User: The target is a putative PhzA/B-like protein from Streptomyces: MDNAQLAVKMLHSLGKDMDFFWMNAHPDLVLEFPYAPWVGLPDRLVGREDIEAYLDNFARMLPGLTFTDVRVWPYAEEDAYVLEYNGTCPSVNSYKQRYINISRFKDGKLILFREFWNTTEALRAFGGTEAIREFFTAVD

The starting minibinder is: MTLREKTDAMNDEELIAYADEILSKLRENVPASNGVLRSLETMFASMKKALLAGEPDAKENYAHLTRVAVQFARRKGVL

Structure prediction before any mutation:
């Protein structure tokens, strides 16, 4: 399995087979969400504990989120790939998302997961910035 | 007893009743146009369907949303 195929498989493992995800993640993995601050969320996460907590909450708030129509392009200058895909979560106000993802590898392990998504759709589906903060910050 | 401990101890019927109680308090005290309340309404309706159908993880998802609703209600001073 080359790293392009691995990136796609790791994408599909999110919120489902996290053992597979972590097996193929570099210890220094960084998650980036460059558009997230426009809806009140952090744009960068490091450290397994923080990343795992974020991904678990994301899976709970978007139950059954499914990625489809995945297309992959290599970067010219790095062991990195651009993924384009759609996401759907019918149970959350018919959430329909489109993504660009930059995934970089080091020593066969994912070290960067940078995902861009439509903030207008997020605001629509969750009911605004107040709602996104309520749904995606830690629950005490 | 923590909120998580409380919701984890509930069966499906108790959890549905608890969420309904929280939504009722929110409806009485928060404008119907509020984005959080509107989304909670639609999300609870959808998740209840999944819960009653016995879908995998449905109870955990419902309990999680209930805790989110309780936290919001506390922040609004209605709980």
């Amino acid at each position: 399995m080359d790293n392009a195929q691995l990136a796609v498989k790791m994408l599909h493992s999110l919120g489902k087979d996290m053992d597979f995800f972590w097996m193929n993640a570099h210890p220094d993995l960084v998650l980036e969400f460059p558009y997230a601050p426009w809806v009140g969320l952090p744009d960068r996460l490091v450290g397994r504990e923080d990343i795992e907590a974020y991904l678990d909450n994301f899976a709970r708030m978007l139950p059954g989120l499914t990625f489809t129509d995945v297309r992959v392009w290599p970067y010219a200058e790095e062991d990195a790939y651009v993924l384009e895909y759609n996401g759907t979560c019918p149970s959350v106000n018919s959430y329909k998302q489109r993504y660009i993802n930059i995934s970089r590898f080091k020593d066969g392990k994912l070290i960067l997961f940078r995902e861009f998504w439509n903030t207008t759709e997020a605001l629509r589906a969750f009911g605004g910035t107040e709602a996104i903060r309520e749904f995606f910050t830690a629950v005490d | 007893m923590t909120l998580r401990e409380k919701t984890d101890a509930m069966n499906d019927e108790e959890l549905i009743a608890y969420a309904d109680e929280i939504l009722s308090k929110l409806r009485e005290n928060v404008p119907a146009s509020n984005g959080v309340l509107r989304s909670l309404e639609t999300m609870f309706a959808s998740m209840k369907k999944a819960l009653l159908a016995g879908e995998p993880d449905a109870k955990e998802n419902y309990a999680h949303l209930t805790r989110v609703a309780v936290q919001f209600a506390r922040r609004k001073g209605v709980l």

Where do they meet?

Advisor: Binder helices 3 and 4 cover the target's hydrophobic Met61, Pro63 and Phe135. Around these lie the target's polar Asn57, Arg60, Ser91 and Asn93, and its acidic Glu130, Glu134 and Asp140. All structures and effects described here are computed, not measured.

User: Binder Ser39 hydrogen-bonds to the backbone of target Phe126 and touches Phe135. Binder His64 hydrogen-bonds to target Asn57 and lies against Arg60 and Met61. Is S39W with H64T expected to enhance or reduce affinity?

Advisor: It is expected to reduce it greatly, so the start remains the running best. No reliable bound arrangement emerges. Tryptophan may be too bulky, or threonine too short, but their effects cannot be separated.

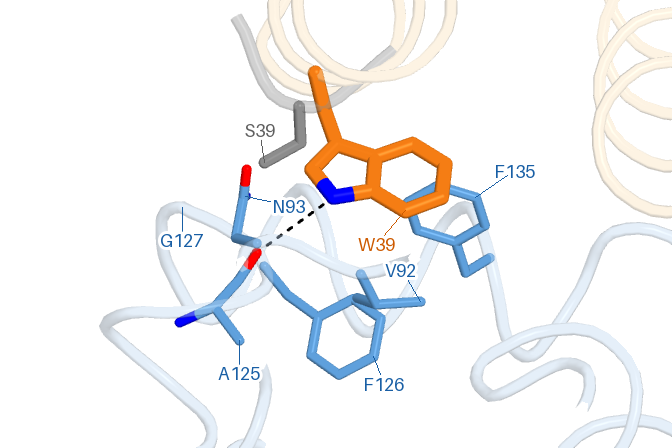
S39W near target Phe126 and Phe135, with the old side chain gray, the new one orange and target residues blue. Only one of the repeated predictions is pictured each time, with dashes for its possible hydrogen bonds; the text counts only contacts that most of the models share.

User: Binder Phe72 rests against target Glu134. Is predicted binding preserved, improved or reduced following F72H?

Advisor: Reduced, and the edit is dropped. Histidine adds a hydrogen bond to Glu134, but binder Asn34 loses its bond to target Glu130, which may offset the gain.

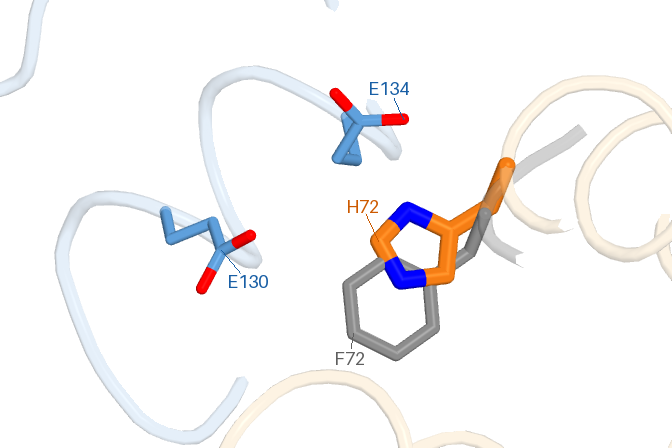
F72H with target Glu130 and Glu134.

User: Binder Val36 touches target Glu130, Ala131, Glu134 and Phe135, while binder Met47 touches target Pro63. Does the V36T, M47F variant retain less predicted affinity than the running best?

Advisor: No, it holds more, and both edits carry forward. Thr36 hydrogen-bonds to Glu130 and the Ala131 backbone, and Phe47 reaches target Val92 as well as Pro63. Threonine offers valine's shape plus a hydroxyl, plausibly suiting this partly polar spot, though either edit could explain the gain.

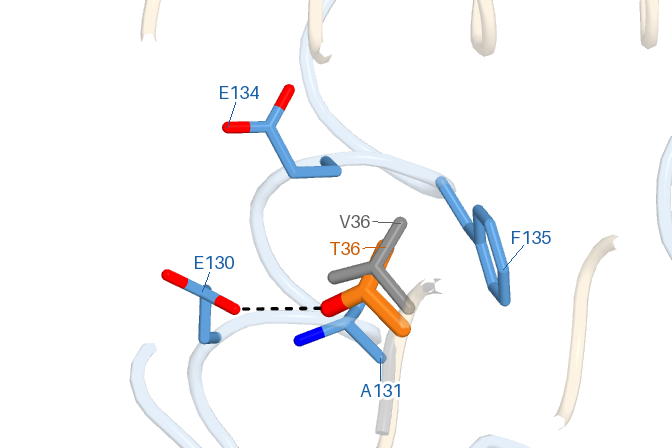
V36T with target Glu130, Ala131, Glu134 and Phe135.

User: With binder Phe47 against target Pro63 and Val92, is F47L expected to enhance or reduce affinity?

Advisor: Neither is expected, so Phe47 stays. Leucine only grazes Pro63, which suggests that the ring's extra contact is dispensable.

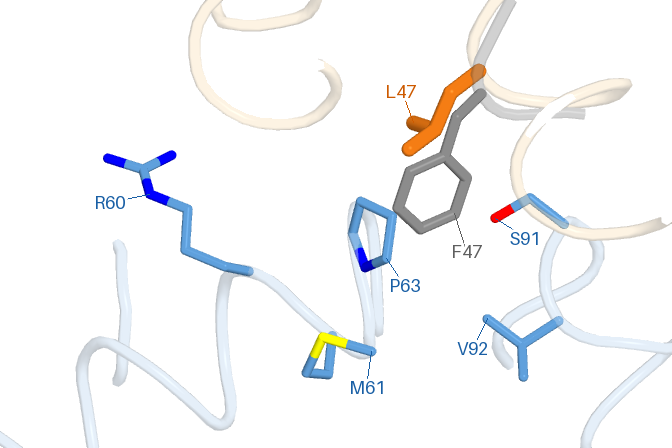
F47L with target Pro63 and Val92.

User: Binder Asn61 lies against target Arg60 and hydrogen-bonds to it. How does predicted binding fare following N61L?

Advisor: It is sharply reduced, and Asn61 stays. Leucine touches Arg60 and Pro63 but cannot hydrogen-bond through its side chain, and binder Arg67 ends up near the like-charged Arg60. That target arginine probably needs a polar partner here.

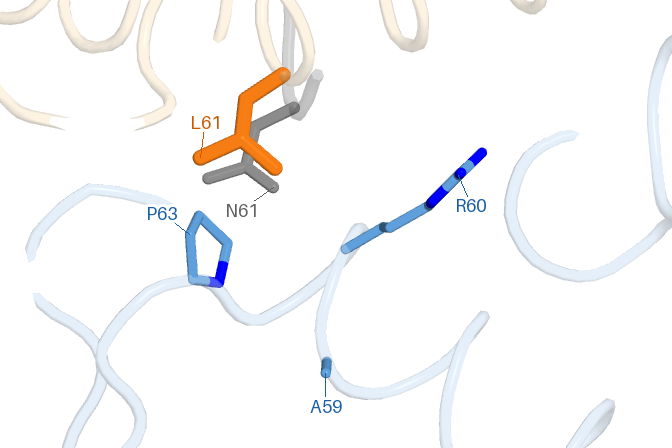
N61L with target Ala59, Arg60 and Pro63.

User: Binder Gln71 touches target Val139. Does the Q71R variant retain less predicted affinity than the running best?

Advisor: No, it holds more and becomes the running best. Arg71 lies along target Ala138 and Val139, and both it and binder Arg67 form salt bridges with Asp140. A long, positive side chain seems suited to the target's acidic tail.

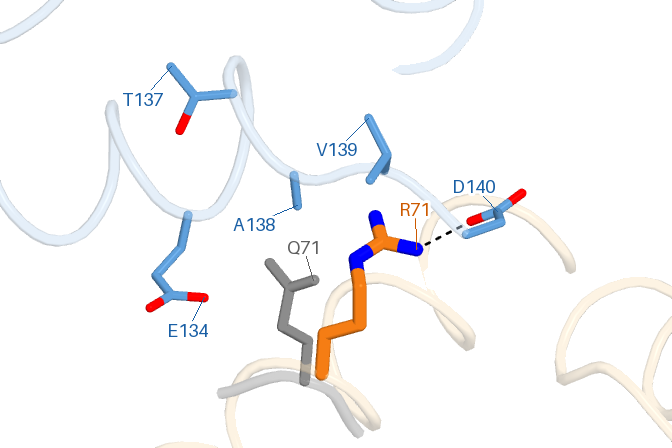
Q71R with target Ala138, Val139 and Asp140.

User: Binder Ala58, in helix 4, has no lasting target contact. Is A58G expected to enhance or reduce affinity?

Advisor: Neither is expected, and Ala58 stays. Glycine makes no lasting contact either. Binder Asp57 gains a salt bridge with target Arg60, with no evident benefit.

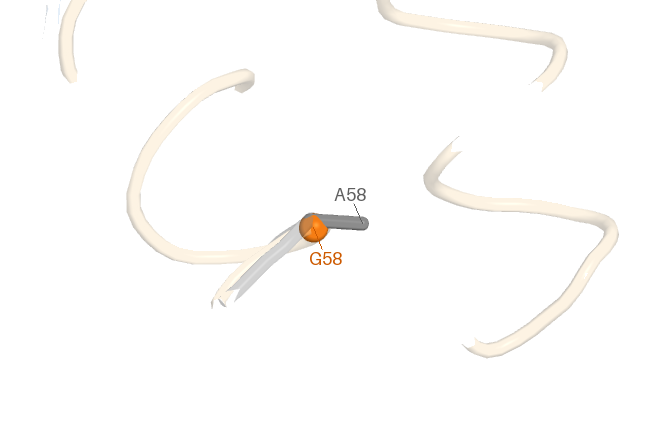
A58G, with no target residue near enough to draw.

User: Binder Arg71 touches target Ala138 and Val139 and pairs with Asp140. Is predicted binding preserved, improved or reduced following R71A?

Advisor: Reduced, so Arg71 is kept. Alanine touches only Val139, and binder Arg67 also loses its salt bridge to Asp140. As with glutamine, the likely shortfall is in reach and charge.

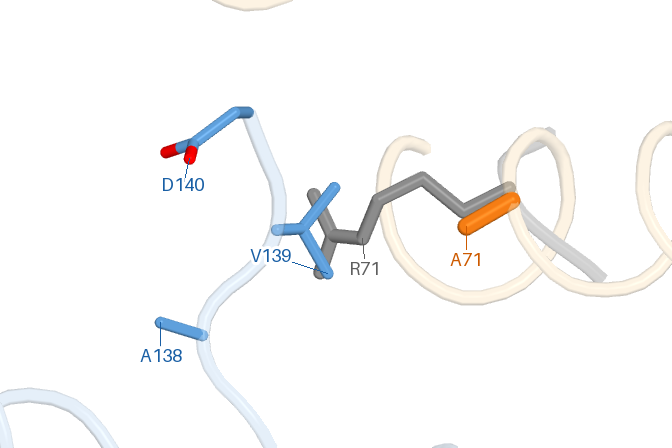
R71A with target Ala138, Val139 and Asp140.

User: Binder Glu60 forms a salt bridge with target Arg60. Does the E60W variant retain less predicted affinity than the running best?

Advisor: Yes, far less, and it is set aside. Tryptophan hardly meets Arg60, and binder Thr36 loses contact with target Phe135. A bulky ring is probably a poor substitute for a polar partner to the arginine.

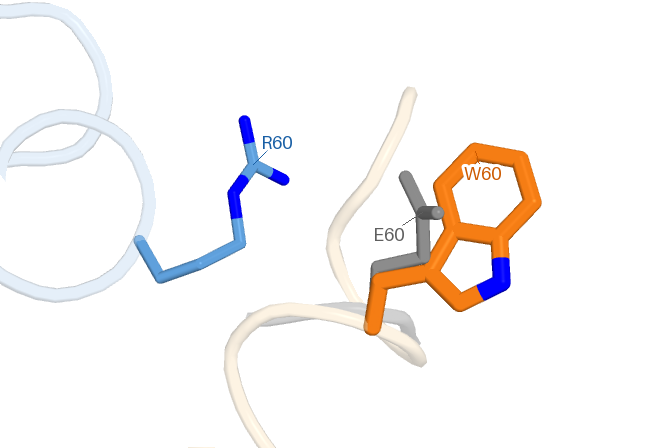
E60W with target Arg60.

User: Binder Arg4 forms a salt bridge with target Asp140, and binder Arg75 lies along target Glu134, forming another. Is R4N with R75Q expected to enhance or reduce affinity?

Advisor: A large reduction is expected, so both arginines stay. Asn4 scarcely reaches Asp140, and Gln75 makes only a hydrogen bond to Glu134. Losing two charge pairs is a plausible cause, though each edit's share is unknown.

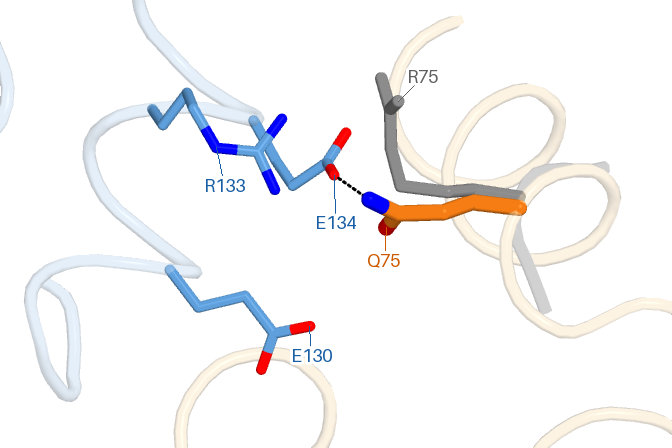
R75Q with target Glu130, Arg133 and Glu134.

User: Binder Phe72 still rests on target Glu134. What happens to predicted binding following F72H in the present running best?

Advisor: It is preserved, and Phe72 stays. Histidine again touches and hydrogen-bonds to Glu134, this time with no losses elsewhere. The earlier penalty may therefore depend on the surrounding sequence.

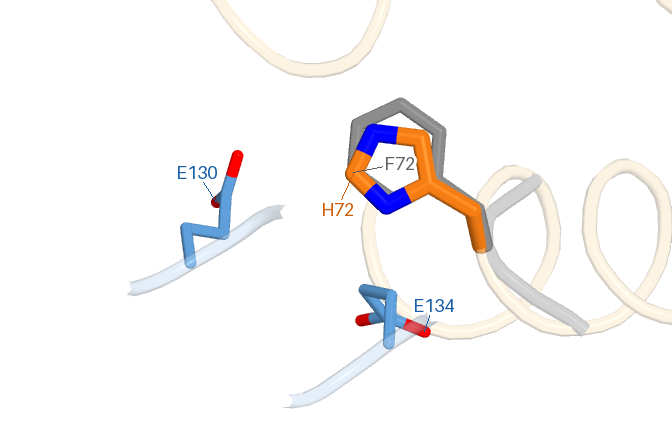
F72H with target Glu130 and Glu134.

User: Binder Ser46 touches target Ser91 and hydrogen-bonds to its backbone. Does the S46P variant retain less predicted affinity than the running best?

Advisor: Yes, it retains less and is dropped. Proline still touches Ser91 but loses the hydrogen bond. Lacking a backbone NH, it may also distort helix 3.

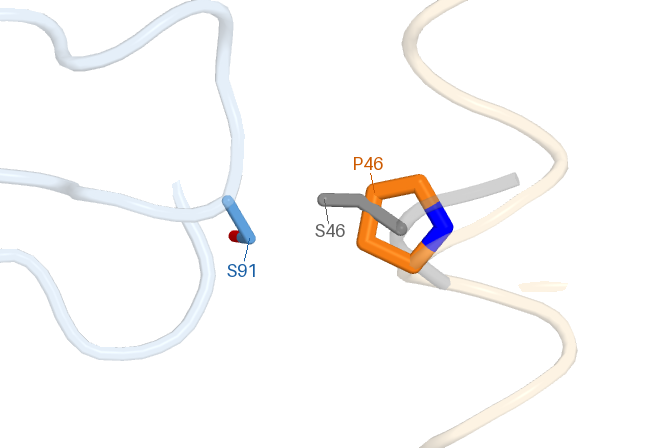
S46P with target Ser91.

User: Binder Arg75 lies along target Glu134 and pairs with its charge. Is R75N alone expected to enhance or reduce affinity?

Advisor: It is expected to reduce it greatly, so Arg75 stays. Asparagine hydrogen-bonds to Glu134 but loses the packing and the salt bridge. Nothing else shifts, suggesting that a short, neutral partner is not enough.

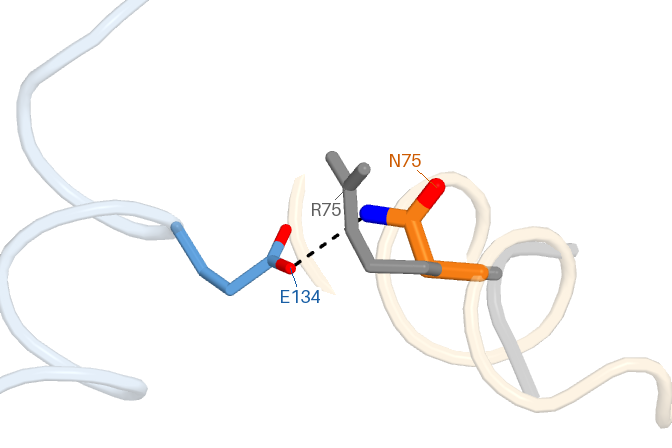
R75N with target Glu134.

User: Binder Leu3, in helix 1, makes no consistent target contact. Is predicted binding preserved, improved or reduced following L3E?

Advisor: Improved, and the edit carries forward. Glu3 makes no consistent contact either. Binder His64, Arg67 and Val68 now touch target Val139, while Arg67 and Arg71 lose their salt bridges to Asp140. The target's tail may settle differently, but the contacts do not explain how the edit helps.

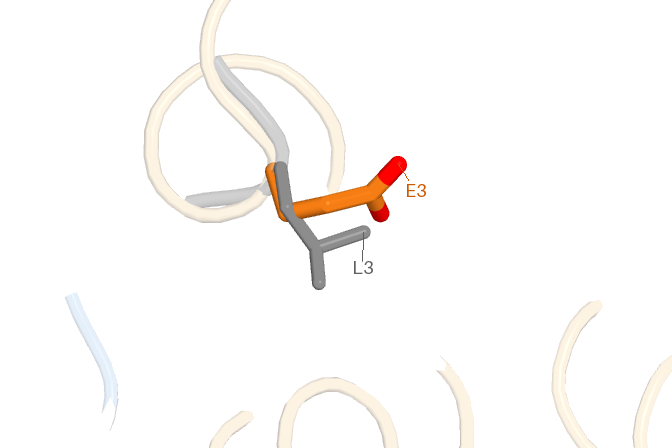
L3E, with no target residue near enough to draw.

User: Binder Asn34 hydrogen-bonds to target Glu130, and binder Ser39 still meets target Phe135 and the Phe126 backbone. Does the N34F, S39K variant retain less predicted affinity than the running best?

Advisor: Yes, much less, and neither edit is kept. Phe34 only brushes Glu130, while Lys39 lies against target Phe126, Gly127 and Phe135. Both hydrogen bonds are gone and lysine brings bulk and charge among aromatic rings, so either edit could be responsible.

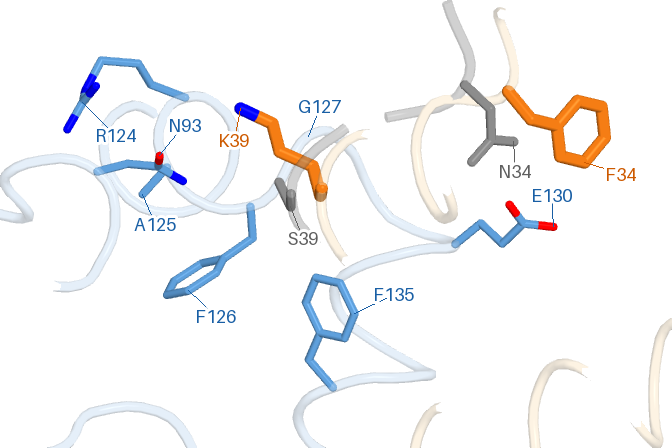
S39K and N34F with target Phe126, Gly127, Glu130 and Phe135.

User: Binder Ser39 has those same contacts, and binder Glu60 pairs with target Arg60 while sitting near the like-charged Asp56. Is S39G with E60Q expected to enhance or reduce affinity?

Advisor: Neither is expected, so the running best stands. Gly39 loses the hydrogen bond and barely meets Phe135, while Gln60 touches and hydrogen-bonds to Arg60. Smallness may suffice at 39 and polarity at 60, although the two edits could be offsetting each other.

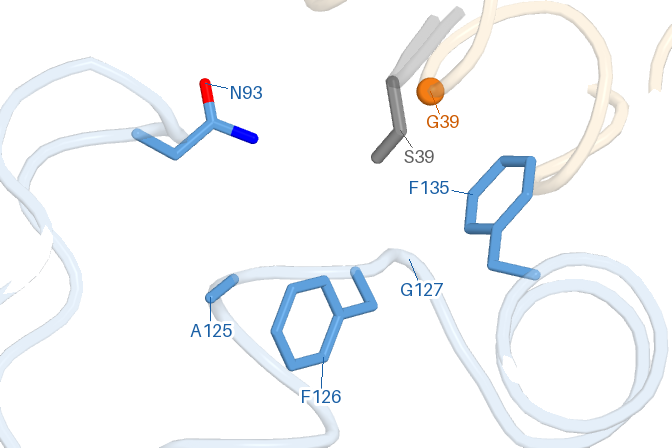
S39G with target Phe126, Gly127 and Phe135.

User: Binder Arg4 now just touches target Asp140, and binder Leu40 sits against target Phe135. How does predicted binding fare following R4K with L40P?

Advisor: It is greatly reduced, and both edits are dropped. The complex has no dependable predicted arrangement. Proline could disrupt helix 3 where it meets Phe135, but the milder lysine swap cannot be ruled out.

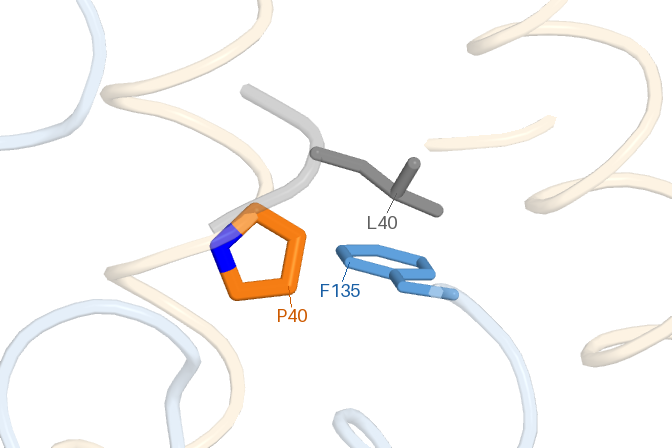
L40P with target Phe135.

User: Binder Arg75 keeps its packing and salt bridge with target Glu134. Does the R75H variant retain less predicted affinity than the running best?

Advisor: Yes, it retains less, so Arg75 stays. Histidine hardly reaches Glu134. Like asparagine and glutamine, it is shorter than arginine and mostly uncharged, which probably explains the loss.

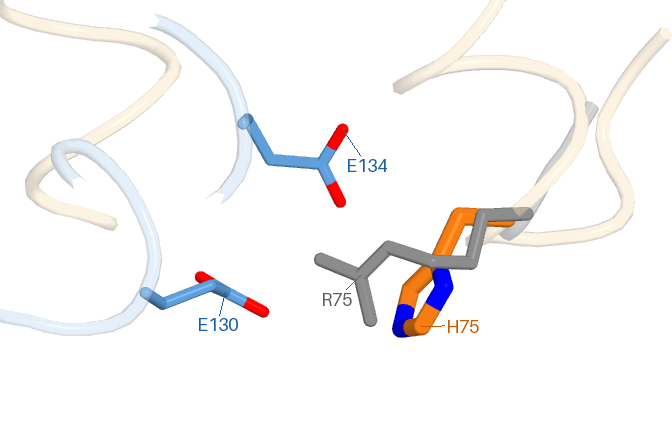
R75H with target Glu130 and Glu134.

User: Which design comes out best overall?

Advisor: The one carrying L3E, V36T, M47F and Q71R, whose predicted binding is far better than the start's: MTEREKTDAMNDEELIAYADEILSKLRENVPASNGTLRSLETMFASFKKALLAGEPDAKENYAHLTRVAVRFARRKGVL

Its interface is modelled with confidence. Binder Arg71 now forms a salt bridge with target Glu134 and hydrogen-bonds to the backbone of Glu134, Thr137 and Ala138.

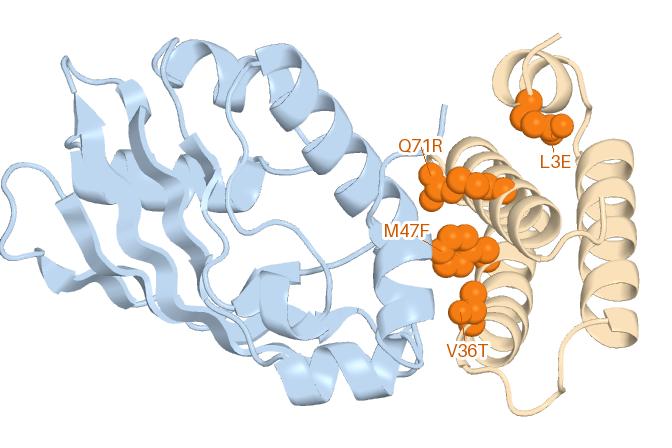
The whole final complex, with the target pale blue, the binder pale orange and side chains that differ from the start as orange spheres.

User: What does this target want from a binder?

Advisor: The predictions favor long, positive side chains at binder positions 71 and 75, facing target Glu134 and the tail beyond it. They also favor polar partners for target Arg60, with asparagine at binder position 61 and glutamate, or perhaps glutamine, at 60.

Between these regions, binder Leu40, Met43 and Val68 cover target Phe135, and His64 and Leu65 cover Met61, though none is tested alone. Threonine at 36 and a small residue at 39 look suitable, on evidence from paired edits. Binder position 47 accepts phenylalanine or leucine, and Glu3 is favored for unclear reasons.

The predictions argue against short or neutral replacements for the arginines at 71 and 75, hydrophobic residues at 60 or 61, proline in helix 3 and, less certainly, bulk at 39.